Target, a thioredoxin family protein from Paenibacillus yanchengensis: MSVVVLTESNFYSTIGTGVALVDFWAPWCGPCLIQLDVTEELDTEMGDDVVFGKVNIDEELDFVIELGVNAIPTIIIFKNGQPVDTMSGILSKAVLKQKLDSYL

Starting antibody Fv: VH: QVQLEQSGAEVKKPGSSVKVSCKASGPSFSLGLISWVRQAPGQGLEWMGRIIAYNGKANYAQKFQGRVTFTADKSTATSYMELRSLKSEDTAVYYCARPVEDSPFADMDVWGLGTTVTVSS VL: DIVMTQSPLSLPVIPGEPASISCRSSQSLVSRSGINYLDWYLQKPGQSPQLLIYLASRRASGVPDRFSGSGSGTDFTLTISRVEAEDVGVYYCLQNLPFSPYTFGGGTKLEIK

Predicted complex (target, then binder):
């Protein structure tokens, strides 16, 4: 199953329970495309235990600003609908896997 | 530290077309999103539109709709602005600009140096 | 198109004194979440424009803290708390509401008295 495309309308219902990783990106952001590949790989490996989503900031500009995202790429990990970790820049699969395991 | 390198000055006759290039280079060399802005001599800034290189989608200011075309070539990290049916009023410096990842909510953070286009009979 | 009106058109200042530039829009620039889509640019003599302020009040990277932006809705102000000689140039506001064509204000020339 692919990483879930998140918008304001489906965000909280999608990430409201359990552990979720959300990848904030824009189509013009080269480093974001690298980070999205990592997110897709993690979904393949951990998608039964963790919900993986992505938000295109250009399509959800007002919502993303409201969430407090100030740079891209940004990853936010949610536990039961609450943000528990916010990370900017490119992050390796190993680092993200370790962080996700710690929240499960 | 992305940089935008623009093509050189052009002198054109009324009725012709001009194609200005804008090449992205530097550590983050994705072309991304490019905005085009012009400035006639002694005048203010005028937004012409923007293009998203990823999908080729462009938006144009109403004044230029039908006369301007933006294109993007991801393989060369270069965007192009073509303005057709040139008039003397199109004499201006033409700028390209893009956002940066550290402040993604401002479309025009990094600017090219400008390309002077002179339209004279 | 959304019309952006700047005042004054010209602003002579003495170095060390404060300066204030007004920008008004023909339509509200505030979103339902309270976000104002208004940027400020400076074009120094002979240079390309440079971003100063985005989202009405956020300073761009490297911009001195003597520059501040304020306002909401239709009325916006750029304030320079203590003008320096390198601040001379033309200041432009820009509205960038999503899904609308962007428009610049007409400019305000800041110059040394």
């Amino acid at each position: 199953m692919s990483v879930v495309v998140l918008t304001e309308s489906n965000f909280y219902s999608t990430i409201g329970t359990g552990v979720a990783l959300v990848d904030f990106w824009a189509p013009w952001c080269g480093p974001c495309l690298i980070q999205l590949d990592v997110t897709e790989e993690l979904d393949t490996e951990m998608g039964d235990d963790v919900v993986f989503g992505k938000v295109n900031i250009d399509e959800e500009l007002d919502f993303v600003i409201e969430l407090g995202v100030n740079a891209i790429p940004t990853i936010i990990i949610f536990k039961n609908g609450q943000p528990v970790d916010t990370m900017s820049g490119i992050l390796s699969k190993a680092v993200l896997k370790q962080k996700l395991d710690s929240y499960l | 530290q992305v940089q935008l390198e623009q093509s050189g000055a052009e002198v054109k006759k009324p009725g012709s077309s001009v194609k200005v290039s804008c090449k992205a280079s530097g550590p983050s060399f994705s072309l991304g999103l490019i905005s085009w802005v012009r400035q006639a001599p002694g005048q203010g800034l005028e937004w012409m539109g923007r293009i998203i290189a990823y999908n080729g989608k462009a938006n144009y200011a109403q004044k230029f709709q039908g006369r301007v075309t933006f294109t993007a070539d991801k393989s060369t990290a270069t965007s192009y602005m073509e303005l057709r049916s040139l008039k003397s009023e199109d004499t201006a410096v033409y700028y390209c600009a893009r956002p940066v990842e550290d402040s993604p909510f401002a479309d025009m953070d990094v600017w090219g140096l400008g390309t002077t286009v002179t339209v004279s009979s | 198109d959304i019309v952006m009106t700047q005042s004054p058109l010209s602003l002579p200042v003495i170095p060390g004194e404060p300066a204030s530039i007004s920008c008004r829009s023909s339509q509200s620039l505030v979103s339902r979440s309270g976000i104002n889509y208004l940027d400020w640019y400076l074009q120094k003599p002979g240079q390309s424009p440079q971003l100063l302020i985005y989202l009405a009040s956020r300073r761009a990277s490297g911009v001195p803290d003597r520059f501040s932006g304020s306002g909401s809705g239709t009325d916006f102000t750029l304030t320079i708390s203590r003008v320096e000689a390198e601040d001379v140039g033309v200041y432009y506001c820009l509205q960038n509401l999503p899904f609308s064509p962007y428009t610049f204000g007409g400019g305000t020339k800041l110059e040394i008295k």

The site had two parts. The heavy chain covered a largely hydrophobic patch running from P27 and W28 to L61, V64, I65 and the V69–I72 loop. CDR-L1 of the light chain faced the acidic helix residues E8, D62 and E66. Antibody residues carry H: or L:, target residues have no prefix, and numbering is sequential along each chain.

Nothing here was measured: the structures and effects on binding are computed, and at best plausible estimates.

## Mutant 1: H:S28G and H:P104I

H:S28 grazed P31, while H:P104 sat against W28, I57, N70, A71 and I72. The calculation strongly disfavored the pair, and no reliable pose emerged. Proline restricts the backbone and glycine frees it, so either mutation may have loosened a loop.

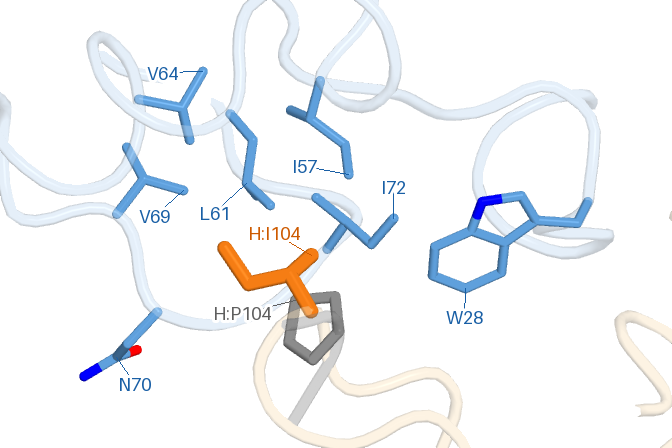
H:P104I near W28, I57, N70 and I72, with the old side chain gray, the new one orange and target residues blue. Each close-up shows one of several predicted models, with close polar atoms joined by dashes; the description keeps to bonds found in a majority of the models.

## Mutant 2: H:V100G, L:R32G and L:S33T

H:V100 only brushed W28, L:R32 formed a salt bridge with E8, and L:S33 hydrogen-bonded to D62 and E66. Predicted affinity was far lower, with no dependable placement of the antibody. Losing the arginine's charge was one plausible cause, and two new glycines could also have made the loops floppier.

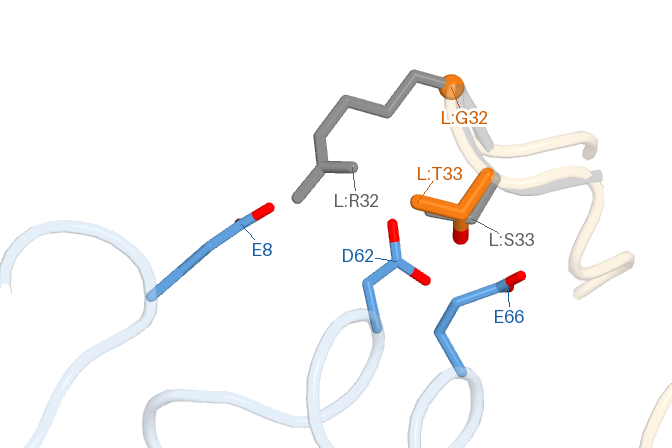
L:S33T and L:R32G with E8, D62 and E66.

## Mutant 3: H:L31P and L:S33R

H:L31 had no consistent target contact, and L:S33 again started with its bonds to D62 and E66. These mutations were predicted to improve binding, giving a new running best. L:R33 made salt bridges with E8 and E66 and lay against D62, F63 and E66, while H:P31 made no lasting contact. A long, positive side chain probably suited this acidic cluster, though the proline may have helped by shaping CDR-H1.

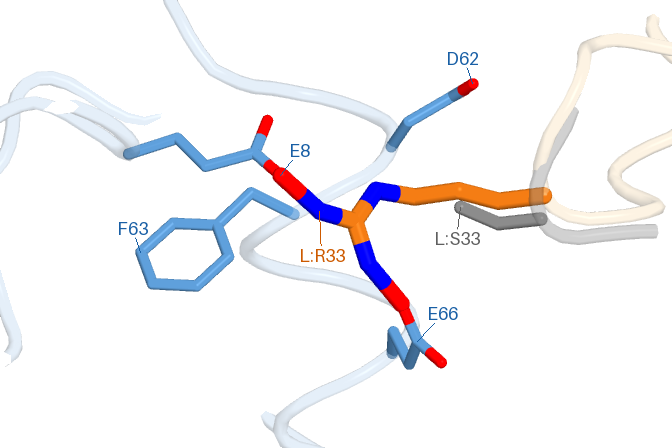
L:S33R among E8, D62, F63 and E66.

## Mutant 4: H:I52L and H:E101F

H:I52 touched P27. H:E101 rested on W28, C29, P31 and I72, with a backbone-to-backbone hydrogen bond to I72. The modelled interaction got stronger, and both mutations were kept. H:L52 now reached W28 as well as P27, and H:F101 retained the glutamate's contacts, backbone bond included. An aromatic ring likely fitted those nonpolar neighbors better than a carboxylate, but the leucine's share could not be separated out.

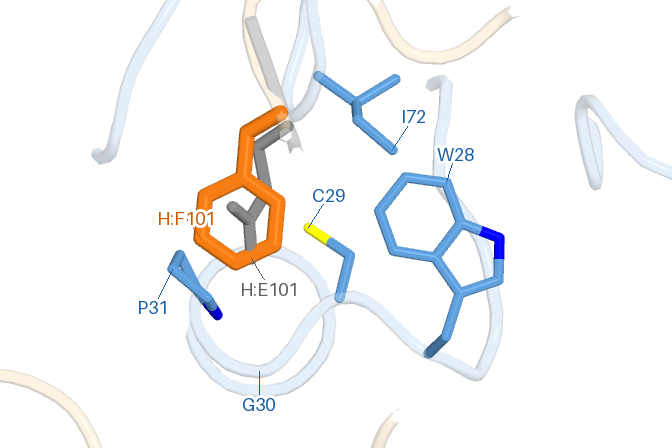
H:E101F beside W28, C29, P31 and I72.

## Mutant 5: H:D109A and L:R33H

H:D109 had no regular partner on the target, whereas L:R33 paired with E8 and E66. This mutant was predicted to bind more weakly and was dropped. L:H33 hydrogen-bonded to E8 and D62 but formed no salt bridges. Elsewhere, L:Y37 gained contact with L61, while H:F101 lost its packing on I72 and L:I35 on D62. The cost could have come from the lost charge pairs or from the alanine altering the base of CDR-H3.

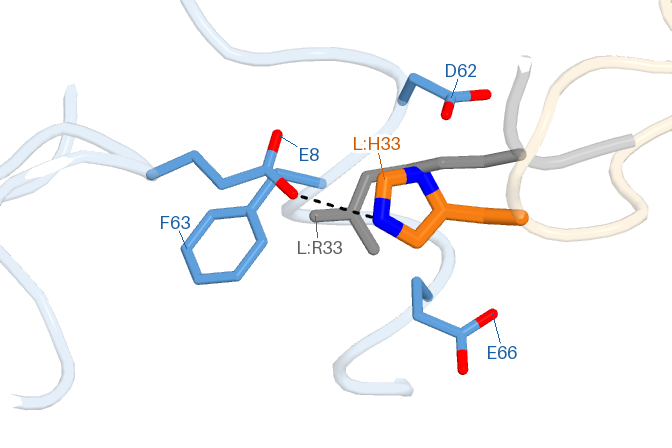
L:R33H with E8, D62, F63 and E66.

## Mutant 6: H:R98L, H:D102T and L:L55Y

H:R98 skimmed W28, H:D102 skimmed N70 and A71, and L:L55 leaned on I65. Together the mutations were predicted to impair binding severely, and the pose was too uncertain to interpret. Tyrosine might have crowded I65, or the two charged residues might have supported CDR-H3.

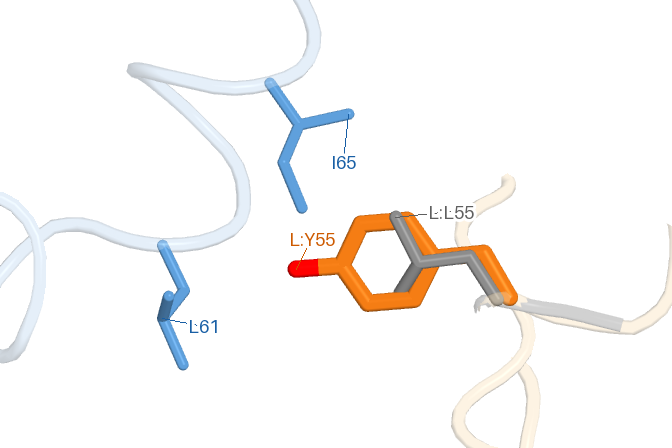
L:L55Y placed on the earlier design's pose, near L61 and I65.

## Mutant 7: H:G32S, H:N55D and L:R33H

H:G32 lay at the fringe of W28, H:N55 had no stable contact, and L:R33 still held its two salt bridges. Predicted affinity was higher, so this became the running best. L:H33 hydrogen-bonded to E8 and packed against D62 and E66, and L:Y37 picked up L61. Neither heavy-chain mutation added a contact, leaving the gain without a clear explanation. Compared with mutant 5, the same histidine had fared differently in different company.

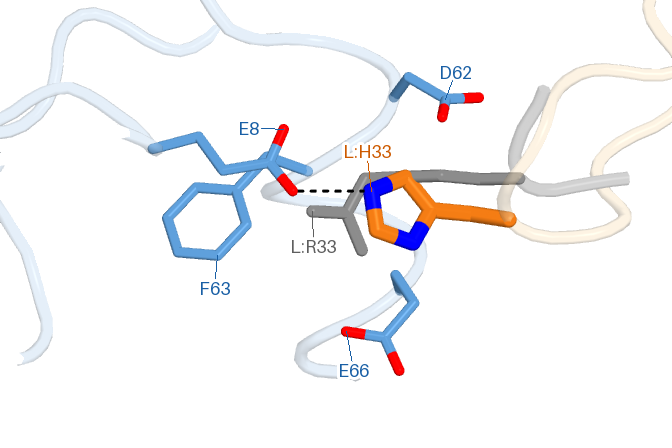
L:R33H facing E8, D62, F63 and E66.

## Mutant 8: H:L33D and H:F101S

H:L33 packed against W28, and H:F101 covered W28, C29, P31 and I72. The modelled interaction got much weaker, and no trustworthy pose remained. Replacing two hydrophobic side chains with small polar ones, one of them charged, presumably left W28 poorly covered.

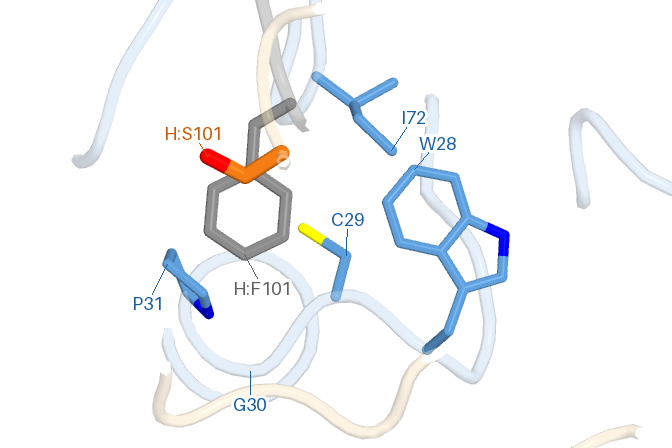
H:F101S overlaid on the earlier design's pose, with W28, C29, P31 and I72.

## Mutant 9: H:S28Y and H:P31V

H:S28 had no persistent contact at this point, and H:P31 had come to rest on the target's L33. This pair was heavily disfavored by the calculation, which could not settle on a pose. CDR-H1 may have needed the proline's rigidity or lacked room for tyrosine.

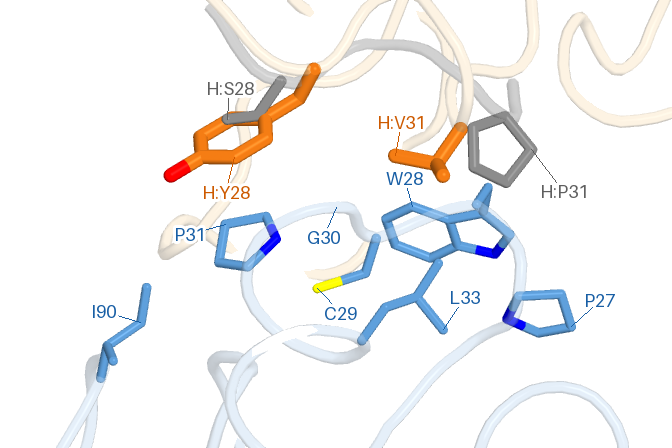
H:P31V and H:S28Y near the target's P27, W28, P31 and L33.

## Mutant 10: L:I35L and L:Y37N

L:I35 touched I65. L:Y37 packed against L61 and I65 and hydrogen-bonded to both the side chain and backbone of D62. Predicted affinity fell sharply. L:L35 shifted to D62, L:N37 held no steady contact, and H:P31, H:F105 and L:H33 each lost some packing. Asparagine was probably too short to replace a tyrosine that supplied both a nonpolar ring and a far-reaching hydroxyl.

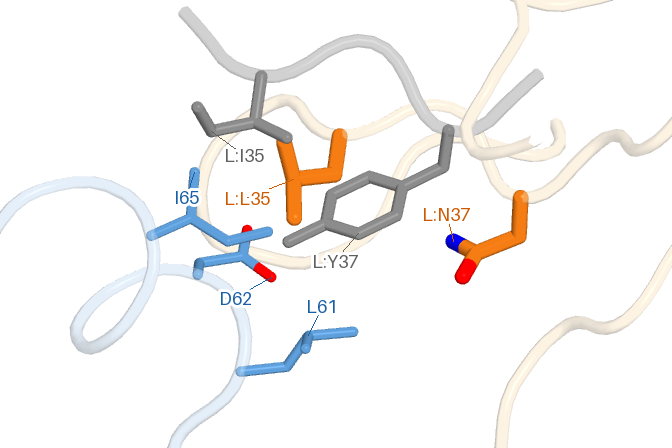
L:I35L and L:Y37N alongside L61, D62 and I65.

## Mutant 11: H:V100Q, H:D102N and L:L29V

H:V100 just reached W28, H:D102 just reached N70 and A71, and L:L29 had no fixed contact. The mutant was predicted to bind far more weakly. The new residues stayed equally peripheral, but H:P31 lost the target's L33 and H:L52 lost P27. Direct contacts at the mutated positions did not explain the drop, so loop shape may have been involved.

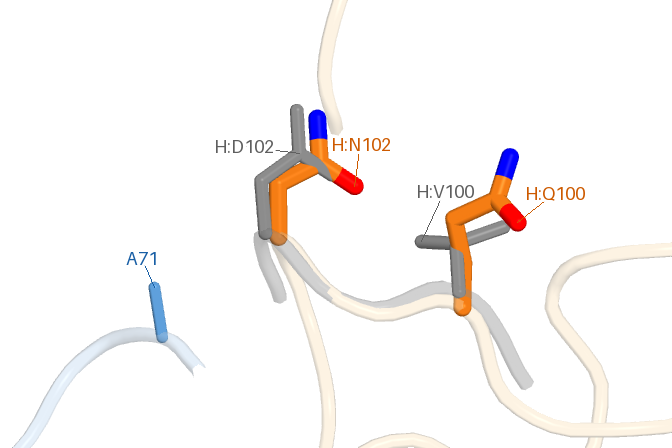
H:D102N and H:V100Q, shown with A71.

## Mutant 12: H:A53S and L:F99Y

H:A53 had no steady partner, and L:F99 lightly touched E59. The calculation favored this mutant, which took over as the running best. L:Y99 hydrogen-bonded to the E59 backbone and H:P31 gained packing on W28, while H:S53 made no regular contact. Adding a hydroxyl to a ring already near a polar group was the likeliest benefit, although it was not tested alone.

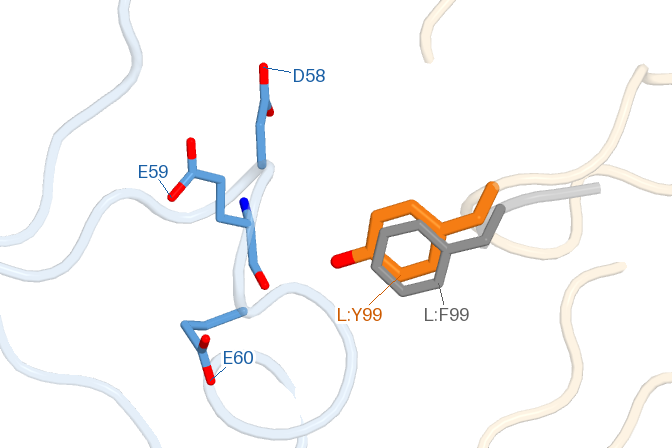
L:F99Y next to D58, E59 and E60.

## Mutant 13: H:L52I and L:H33S

Both mutations restored starting residues. H:L52 had spanned P27 and W28, and L:H33 had hydrogen-bonded to E8 and D62 while packing on D62 and E66. Predicted affinity was lower, and the running best stood. H:I52 touched only P27, L:S33 bonded to D62 and E66 but missed E8, and H:Y54 lost W25. Reduced reach at either position could have been responsible.

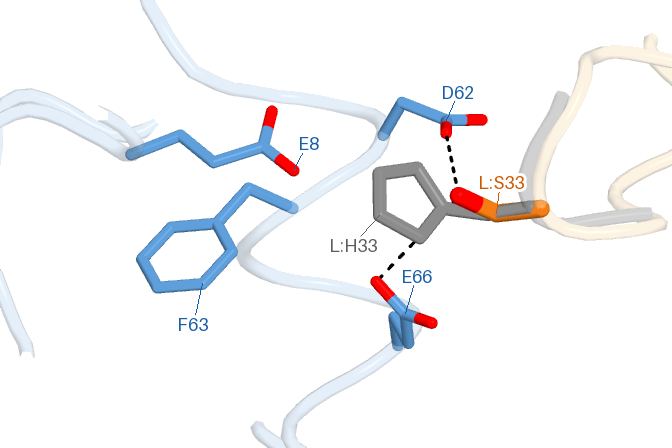
L:H33S with E8, D62, F63 and E66.

## Mutant 14: H:L52F and H:F105L

H:L52 lay on P27 and W28, and H:F105 nestled among L61, V64, I65 and V69. The pair was predicted to impair binding greatly. H:F52 traded its usual partners for D58, H:L105 kept only I65, and H:P31 and H:Y54 lost packing too. The ring seemed too bulky at H:52, and leucine too small at H:105.

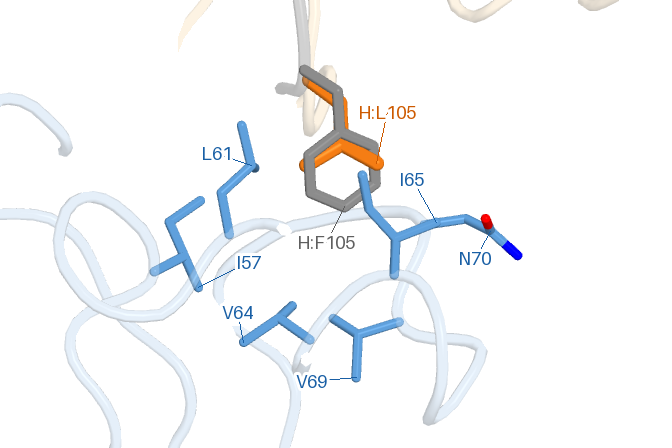
H:F105L against L61, V64, I65 and V69.

## Mutant 15: H:F105I and L:L55I

H:F105 occupied that same hydrophobic hollow, and L:L55 touched I65. Here the modelled interaction weakened considerably. H:I105 retained L61 and I65 but lost V64 and V69, while L:I55 still met I65. Together with mutant 14, this suggested that being hydrophobic was not enough at H:105, where phenylalanine's size and shape also mattered.

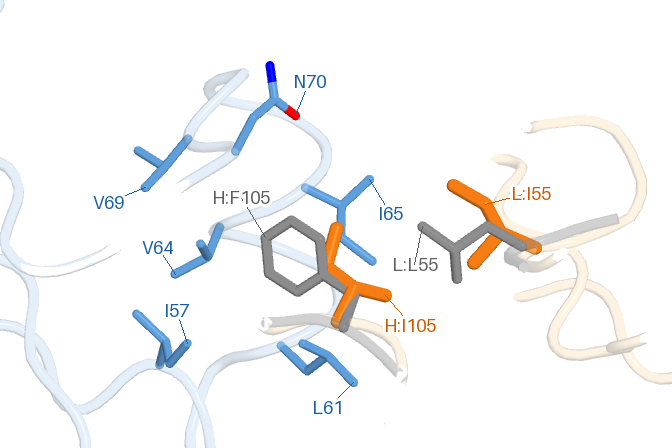
H:F105I and L:L55I around L61, V64, I65 and V69.

## Mutant 16: H:S32W and L:H33N

H:S32 made glancing contact with W28, and L:H33 engaged E8, D62 and E66. The calculation disfavored the combination. H:W32 gained nothing from its bulk, and L:N33 merely packed on D62. L:Y99 also lost its bond to E59, H:Y54 lost W25, and L:Y37 lost I65. The missing hydrogen bonds probably contributed, though the tryptophan could have disturbed the fit as well.

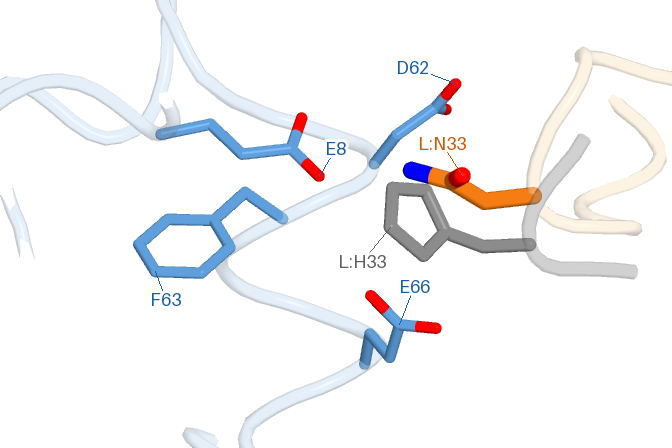
L:H33N near E8, D62, F63 and E66.

## Mutant 17: H:S28L and H:P104I

H:S28 now packed on P31, and H:P104 sat between W28, I57 and the N70–I72 stretch. Binding was predicted to be much weaker. Yet H:L28 added I34 to its contacts, and H:I104 kept all of the proline's partners, so contacts did not account for the result. Proline's backbone constraint may have mattered, but both H:P104I mutants also changed H:S28.

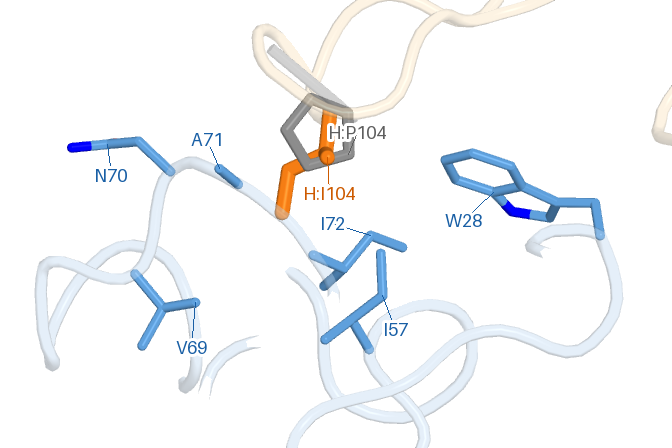
H:P104I surrounded by W28, I57, N70, A71 and I72.

## Mutant 18: H:P31R and L:Y37K

H:P31 packed on the target's P27, W28 and L33, while L:Y37 lay across L61, D62 and I65 and hydrogen-bonded to D62. Predicted affinity dropped steeply, and no credible pose was found. Both mutations put a flexible, charged side chain where a ring had met nonpolar surface, which nearby D62 apparently could not make up for.

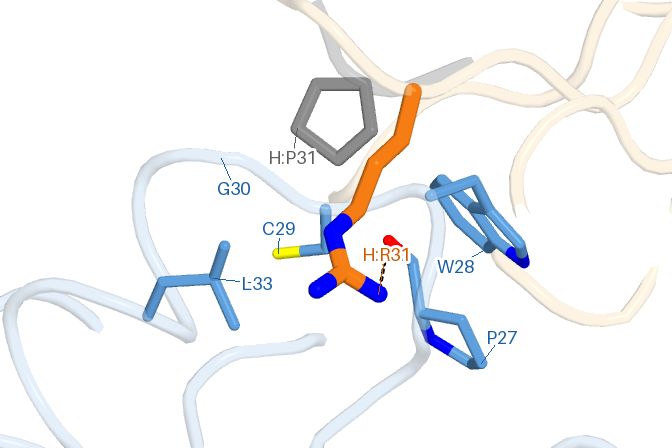
H:P31R by the target's P27, W28 and L33.

## The best design and what the target wanted

Mutant 12 was the overall best, with a confidently modelled interface and far higher predicted affinity than the start. It carried H:L31P, H:G32S, H:I52L, H:A53S, H:N55D, H:E101F, L:S33H and L:F99Y.

Final sequence: VH: QVQLEQSGAEVKKPGSSVKVSCKASGPSFSPSLISWVRQAPGQGLEWMGRILSYDGKANYAQKFQGRVTFTADKSTATSYMELRSLKSEDTAVYYCARPVFDSPFADMDVWGLGTTVTVSS VL: DIVMTQSPLSLPVIPGEPASISCRSSQSLVSRHGINYLDWYLQKPGQSPQLLIYLASRRASGVPDRFSGSGSGTDFTLTISRVEAEDVGVYYCLQNLPYSPYTFGGGTKLEIK

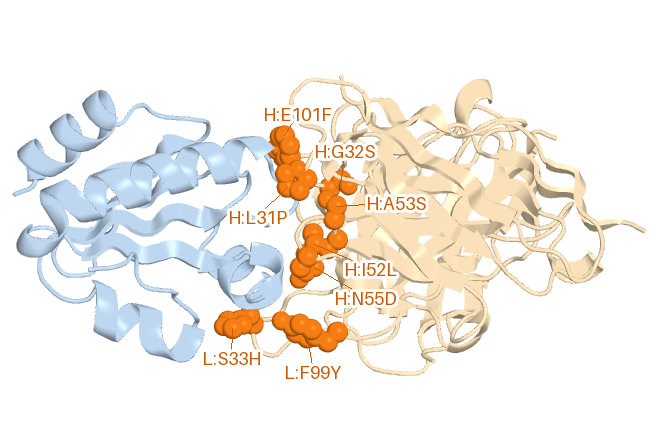
The final complex, with the target pale blue, the antibody pale orange and side chains that differ from the start as orange spheres.

Mutations always came in groups, so the preferences at single positions were inferences. Around W28, the predictions favored a close nonpolar cover from H:P31, H:L33, H:L52, H:P99, H:F101 and H:P104, with H:Y54 reaching W25 and P27 and the H:101 backbone bonded to I72. Among L61, V64, I65 and V69, they favored phenylalanine at H:105, with L:I35 and L:L55 flanking I65.

On the acidic side, they favored hydrogen-bond donors with enough reach: L:R32 for E8, histidine or arginine at L:33 for the E8, D62 and E66 cluster, L:Y37 for D62, and L:Y99 for the E59 backbone.

The calculation disfavored mutants that put charged or small polar residues on the hydrophobic patch, shrank H:F105, enlarged H:L52, or replaced L:Y37, H:P31 or H:P104. It also disfavored every mutant that altered H:R98, H:V100 or H:D102, so even CDR-H3 residues with little target contact were best left alone.